# Mutating a minibinder against a bacterial TusA family sulfurtransferase

Target, a sulfurtransferase of the TusA family: MTADIAKSTVHWDAGEMGCGELLIELKFRLQELNPGSVMELITLDPGAKQDMPAWCRLTGHKLLFADHPKYKIENRQRRNQ

Starting minibinder: NKKKLNKEDIKEFLKFLKRFKKDFYKTLKKYAKDNPEIEELLEKFIKKLDKFDFDDDDEDDDEAEEIFNLFKQLMDLL

Structure prediction before any mutation:
Amino acid sequence: MTADIAKSTVHWDAGEMGCGELLIELKFRLQELNPGSVMELITLDPGAKQDMPAWCRLTGHKLLFADHPKYKIENRQRRNQ
Amino acid sequence: NKKKLNKEDIKEFLKFLKRFKKDFYKTLKKYAKDNPEIEELLEKFIKKLDKFDFDDDDEDDDEAEEIFNLFKQLMDLL
Repeated sequence: MTADIAKSTVHWDAGEMGCGELLIELKFRLQELNPGSVMELITLDPGAKQDMPAWCRLTGHKLLFADHPKYKIENRQRRNQ
Repeated sequence: NKKKLNKEDIKEFLKFLKRFKKDFYKTLKKYAKDNPEIEELLEKFIKKLDKFDFDDDDEDDDEAEEIFNLFKQLMDLL
């Protein structure tokens, strides 16, 4: 029996990583996940409060939860670009 | 009401990237080391981001969008 691609929830503590690097790393980490998977992110960068909603909107991912320093991002893979 | 992409969202995002430009540049150079197309786009993006005047609201719409398109091209090539 083969299973369909399973959704997952992963956890990443980015610590004090600067937001420029954080967003690039987040992109790559989300790309490794199945569509619909959730990244539970902790980031100490205070800029994430403003940047995370914009970045998710610009990339097409869904921001499920935002309460700094914690964020939950659903991987909404964009295949038709 | 969901927010659509607009010029203010783009400007805020680019202003943020400029603040962390060194980290962004370093990270992209790491991932682009054997692709001269990505390196050329990265240099163009950084140059334009440095020159963009975030304090001048009157001139920024088309240029901000162009800079963001370079960012999107970079992300697509990685």

All structures and outcomes here were computed, and none was confirmed by experiment.

## Step 1: Y31R

Binder Y31, in helix 1, lay against target I24 and F28 and hydrogen-bonded to E25. Arginine left predicted binding about the same, so the starting design remained the running best. The binder shifted, and R31 formed a salt bridge with target E25 and kept F28 but lost I24, perhaps an even trade.

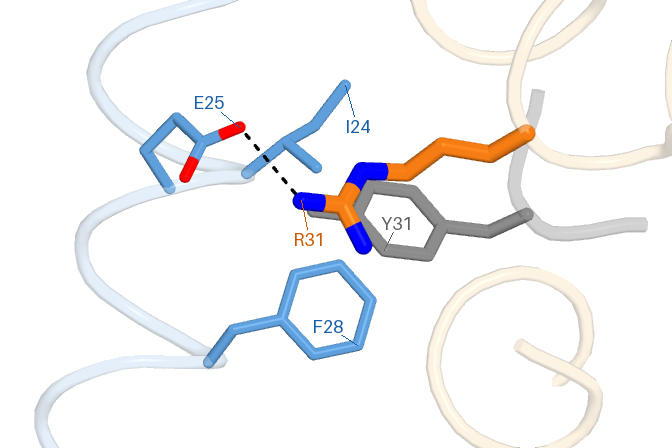
Y31R beside target I24, E25 and F28, with the old side chain gray, the new one orange and target residues blue. In every panel, a dashed line is a polar contact in that particular model; a bond that most other predictions lack is treated as absent in the text.

## Step 2: E12Q/F20D/Y31R

In helix 1, binder E12 grazed target Q50, F20 rested on target C19, and Y31 met target I24, E25 and F28. Predicted binding was stronger, making this the running best. D20 hydrogen-bonded to the backbone of target C19, despite the like charge of target D45 nearby, while Q12 stayed marginal. Since Y31R alone had been neutral, that hydrogen bond was a plausible contributor.

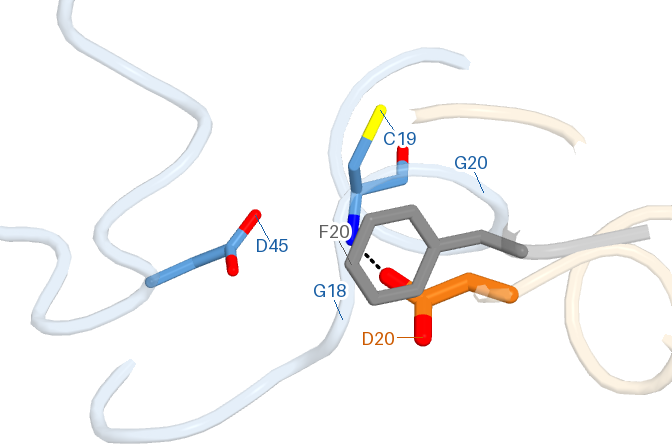
F20D with target G18, C19, G20 and D45.

## Step 3: R31W/F68W/L78Y

Binder R31 contacted target E25 and F28, F68 in helix 3 touched target L58, and the terminal L78 met target K27 and F28. The variant scored far below the running best and was dropped. It could not be placed reliably on the target, so crowding by the larger rings remained a guess.

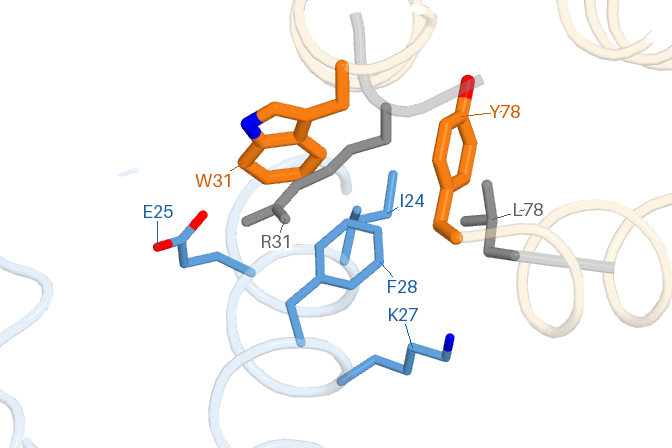
R31W/L78Y with target I24, E25, K27 and F28.

## Step 4: F24V

Binder F24, in helix 1, sat against target G20 and I24. With valine the modelled interaction got much stronger, and the mutation was kept. V24 touched target G20, E21 and I24, while binder D9, F16 and L17 gained contacts and T27 and L78 lost some. The smaller side chain probably let the helix settle better over target G20.

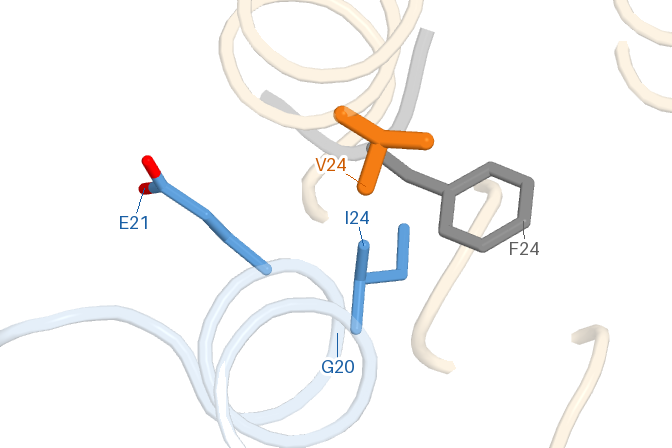
F24V with target G20, E21 and I24.

## Step 5: F16M/F71Y/Q73E

Binder F16, in helix 1, contacted target C19, G47 and D51. In helix 3, F71 touched target I24 and Q73 had no lasting partner. The trio was predicted to boost binding and was carried forward. M16 met target C19, G20 and D51, while Y71 only brushed target I24. Flexible methionine may have fitted better than a rigid ring, though its effect was not isolated.

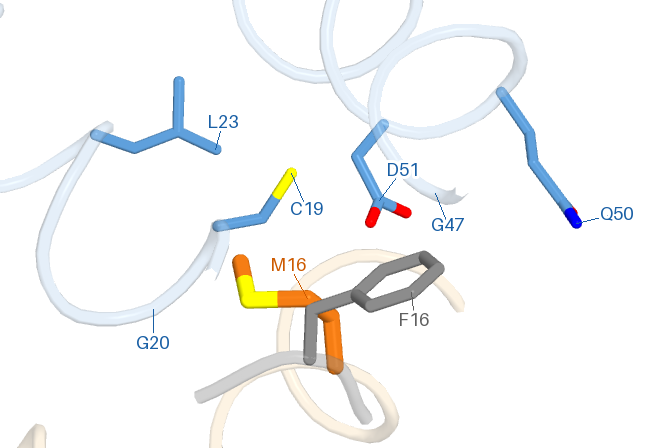
F16M with target C19, G20, L23, G47, Q50 and D51.

## Step 6: T27V

Binder T27, in helix 1, leaned on target E21 and I24. Predicted binding hardly moved, and threonine stayed. The similarly shaped valine touched the same residues, suggesting that the hydroxyl mattered little.

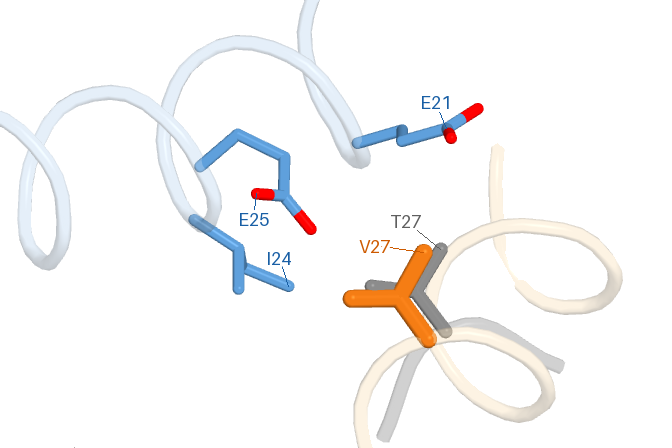
T27V with target E21, I24 and E25.

## Step 7: I10L/L28I/M75L

In helix 1, binder I10 grazed target L58 and L28 touched target I24. M75, in helix 3, made a backbone hydrogen bond to target K27. This variant scored above the running best and replaced it. L10 rested on target L58, I28 kept target I24, and L75 lay against target I24 and K27. Better hydrophobic fit was a likely reason, with no single mutation separable.

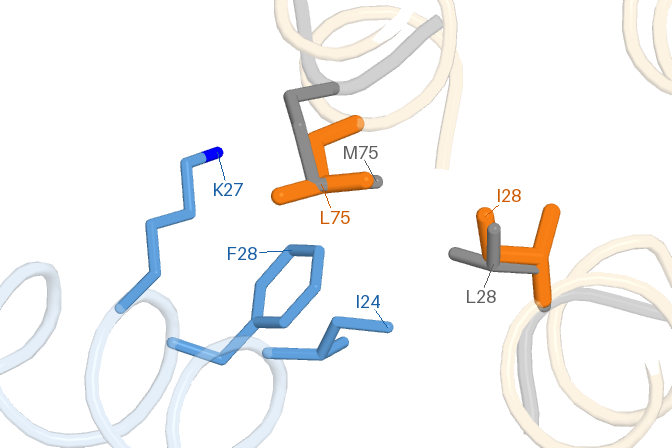
M75L/L28I with target I24, K27 and F28.

## Step 8: L10I/F13Y/R31A

Binder L10 touched target L58, its helix neighbour F13 met target W55 and L58, and R31 engaged target E25 and F28. Predicted binding was much weaker, and the running best stood. I10 scarcely reached target L58, A31 lost both partners, and Y13 added target L23. The missing salt bridge, looser packing or a hydroxyl in a nonpolar patch could each have contributed.

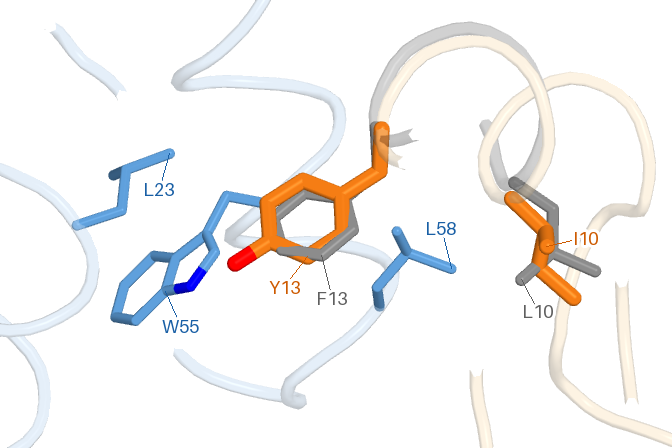
F13Y/L10I with target L23, W55 and L58.

## Step 9: D20N/R31V/Y71R

Binder D20 hydrogen-bonded to the backbone of target C19 and G20, R31 paired with target E25, and Y71 touched target I24. The modelled interaction got weaker, so nothing was kept. N20 lost the hydrogen bonds, V31 lost contact, and R71 only skimmed target L23, I24 and W55. Aspartate may have suited this site because carboxylates readily accept hydrogen bonds from backbone amides at the start of a helix.

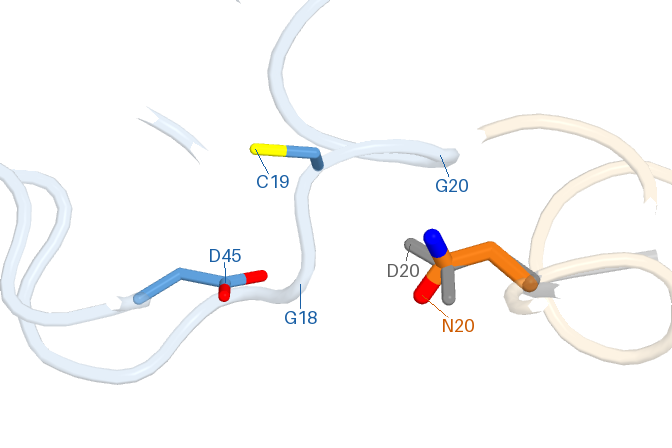
D20N with target G18, C19, G20 and D45.

## Step 10: R31S/D76Q/L78T

Binder R31 and, in helix 3, D76 formed salt bridges with target E25 and K27 respectively, while L78 touched target F28. These mutations were predicted to diminish binding and were discarded. Both bridges vanished and T78 hardly reached target F28, which probably loosened this end of the interface.

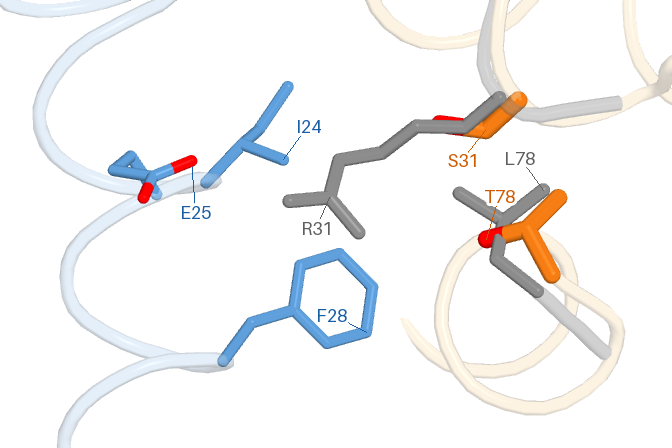
R31S/L78T with target I24, E25 and F28.

## Step 11: F13Y/T27R/L75W

Binder F13 contacted target W55 and L58, T27 target E21 and I24, and L75 target I24 and K27. The result scored far below the running best and was set aside. R27 formed salt bridges with target E21 and E25, and W75 additionally reached target L23, W55 and T59. However, the binder shifted and its D9 lost target A54, R57 and L58. The added bulk may have gained local contacts at the expense of overall fit.

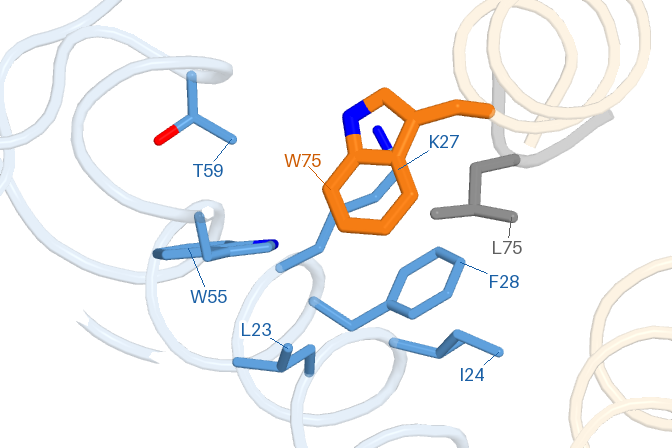
L75W with target L23, I24, K27, F28, W55 and T59.

## Step 12: K3H/K29R/N69E

Binder K3 in the opening loop, K29 in helix 1 and N69 in helix 3 had no persistent target partners. Predicted binding was essentially unchanged, as was the running best. The replacements found no partners either, which likely explained the tie.

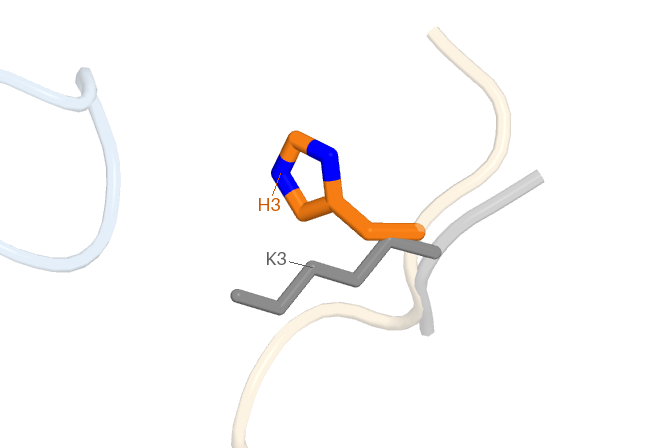
K3H, with no target residue near enough to draw.

## Step 13: D9S/M16F/T27V

Binder D9, early in helix 1, formed a salt bridge with target R57 and touched A54 and L58. Binder M16 met target C19, G20 and D51, and T27 met target E21 and I24. The modelled interaction got far weaker, and the variant was dropped. S9 lost contact, and F16 touched target G47 and D51 but neither C19 nor G20. T27V had been neutral earlier, pointing to D9S, M16F or both.

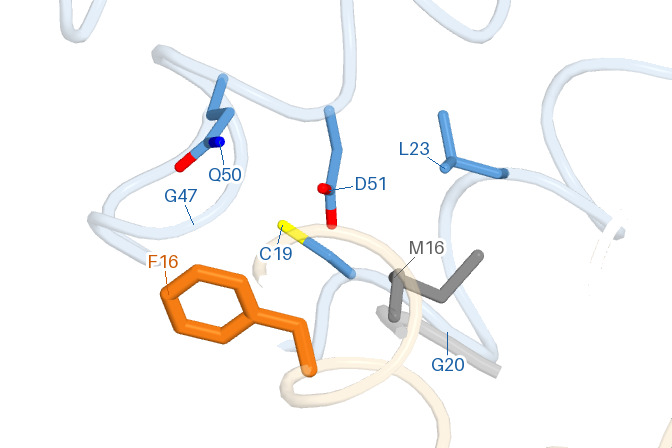
M16F with target C19, G20, L23, G47, Q50 and D51.

## Step 14: Q12N

Binder Q12 lay against target Q50 and A54 and hydrogen-bonded to D51. Predicted binding was weaker with asparagine, so glutamine stayed. N12 retained only target Q50. One methylene shorter, it apparently could not reach far enough for the hydrogen bond.

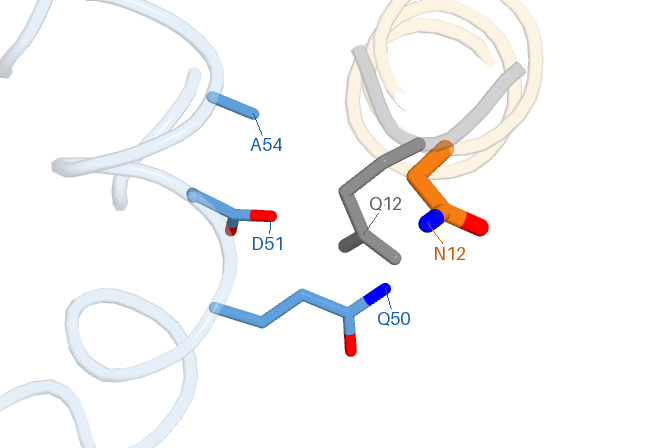
Q12N with target Q50, D51 and A54.

## Step 15: D9N/Q12E/K72A

Binder D9 paired with target R57, Q12 hydrogen-bonded to target D51, and K72 in helix 3 had no regular partner. The combination was predicted to diminish binding sharply and was not kept. N9 merely grazed target R57, and E12 target Q50. Likely causes were the lost charge at position 9 and a glutamate that could not donate a hydrogen bond to target D51 and might repel it.

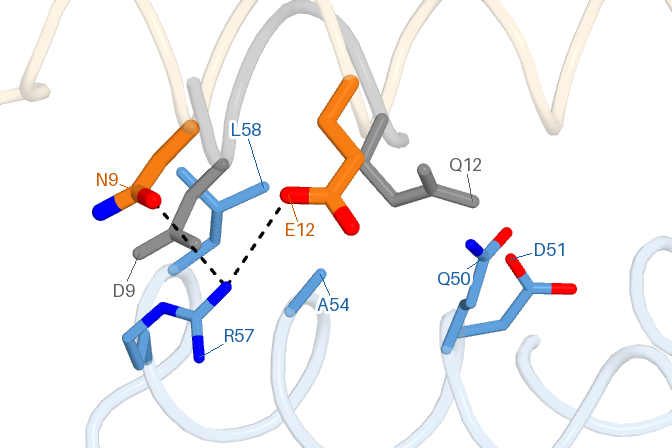
D9N/Q12E with target Q50, D51, A54, R57 and L58.

## Step 16: R19H/I28H/R31Q

Along helix 1, binder R19 and R31 formed salt bridges with target D51 and E25 respectively, and I28 touched target I24. Predicted binding was far weaker, leaving the running best in place. No dependable placement emerged, so the new contacts were unknown. Removing positive charges that faced acidic residues may have been costly.

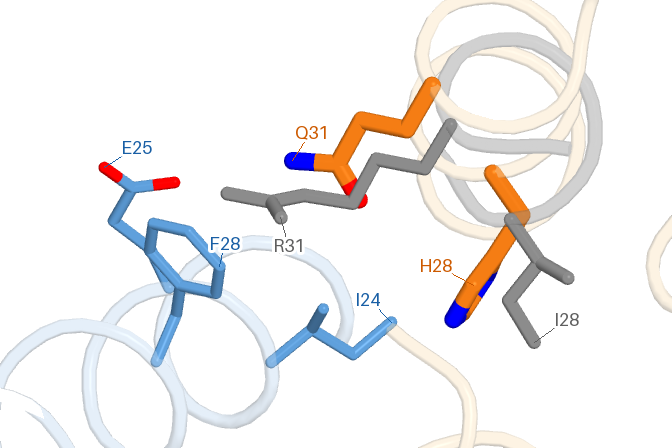
R31Q/I28H with target I24, E25 and F28.

## Step 17: V24I/L75R/L78Q

Binder V24 touched target G20, L75 target I24 and K27, and L78 target F28. The variant scored about level with the running best and was not adopted. Binder I24 kept target G20, while Q78 lost contact. R75 added target F28 and a hydrogen bond to the backbone of target Q81, but sat near the positive target K27. Gains and losses may have cancelled.

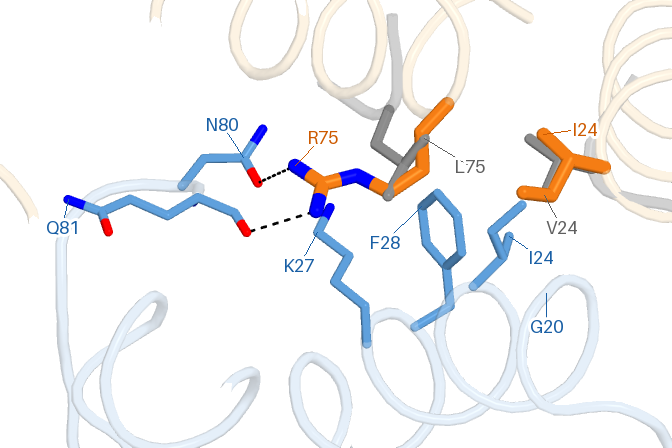
L75R/V24I with target G20, I24, K27, F28, N80 and Q81.

## Step 18: K47R

Binder K47, in helix 2, made no sustained contact with the target. The modelled interaction stayed about the same, and lysine was retained. Arginine also found no partner, consistent with a position outside the interface.

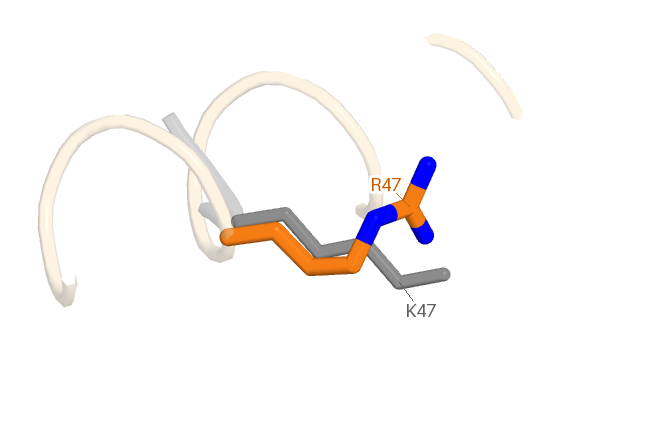
K47R, with no target residue close enough to show.

## The best design and what the predictions favored

The design from step 7 was best overall and scored far above the start, with a confidently predicted interface. It carried I10L/E12Q/F16M/F20D/F24V/L28I/Y31R/F71Y/Q73E/M75L.

Final sequence: NKKKLNKEDLKQFLKMLKRDKKDVYKTIKKRAKDNPEIEELLEKFIKKLDKFDFDDDDEDDDEAEEIFNLYKELLDLL

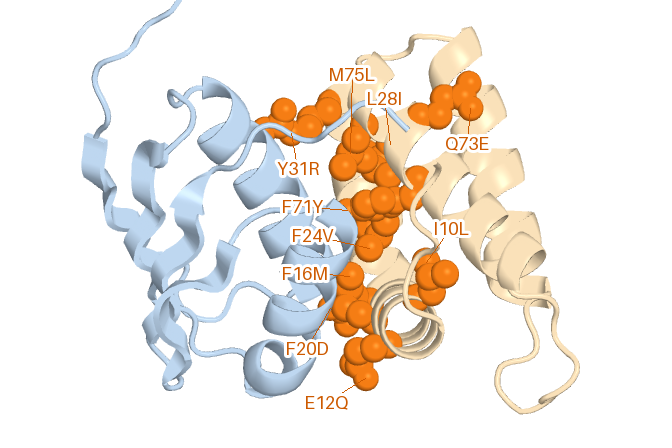
The final complex, with the target pale blue, the binder pale orange and side chains differing from the start as orange spheres.

Binder helix 1 carried most of the modelled interface. Single mutations gave the clearest preferences: valine over phenylalanine at position 24, facing target G20, and glutamine over asparagine at position 12, reaching target D51.

The remaining preferences were inferred from combined mutations. The predictions favored complementary charges, with binder D9, R19, R31 and D76 opposite target R57, D51, E25 and K27 respectively, although tyrosine had served about equally at position 31. They also favored aspartate at binder position 20 and flexible methionine at 16, both beside target C19 and G20. Nonpolar packing came from binder L10, F13 and F68 around target L58, from I28, Y71 and L75 around target I24, and from L78 on target F28.

The predictions argued against combinations that removed those salt bridges, put tyrosine at binder position 13, or brought tryptophan into the interface. Mutations confined to positions without target contacts made little predicted difference.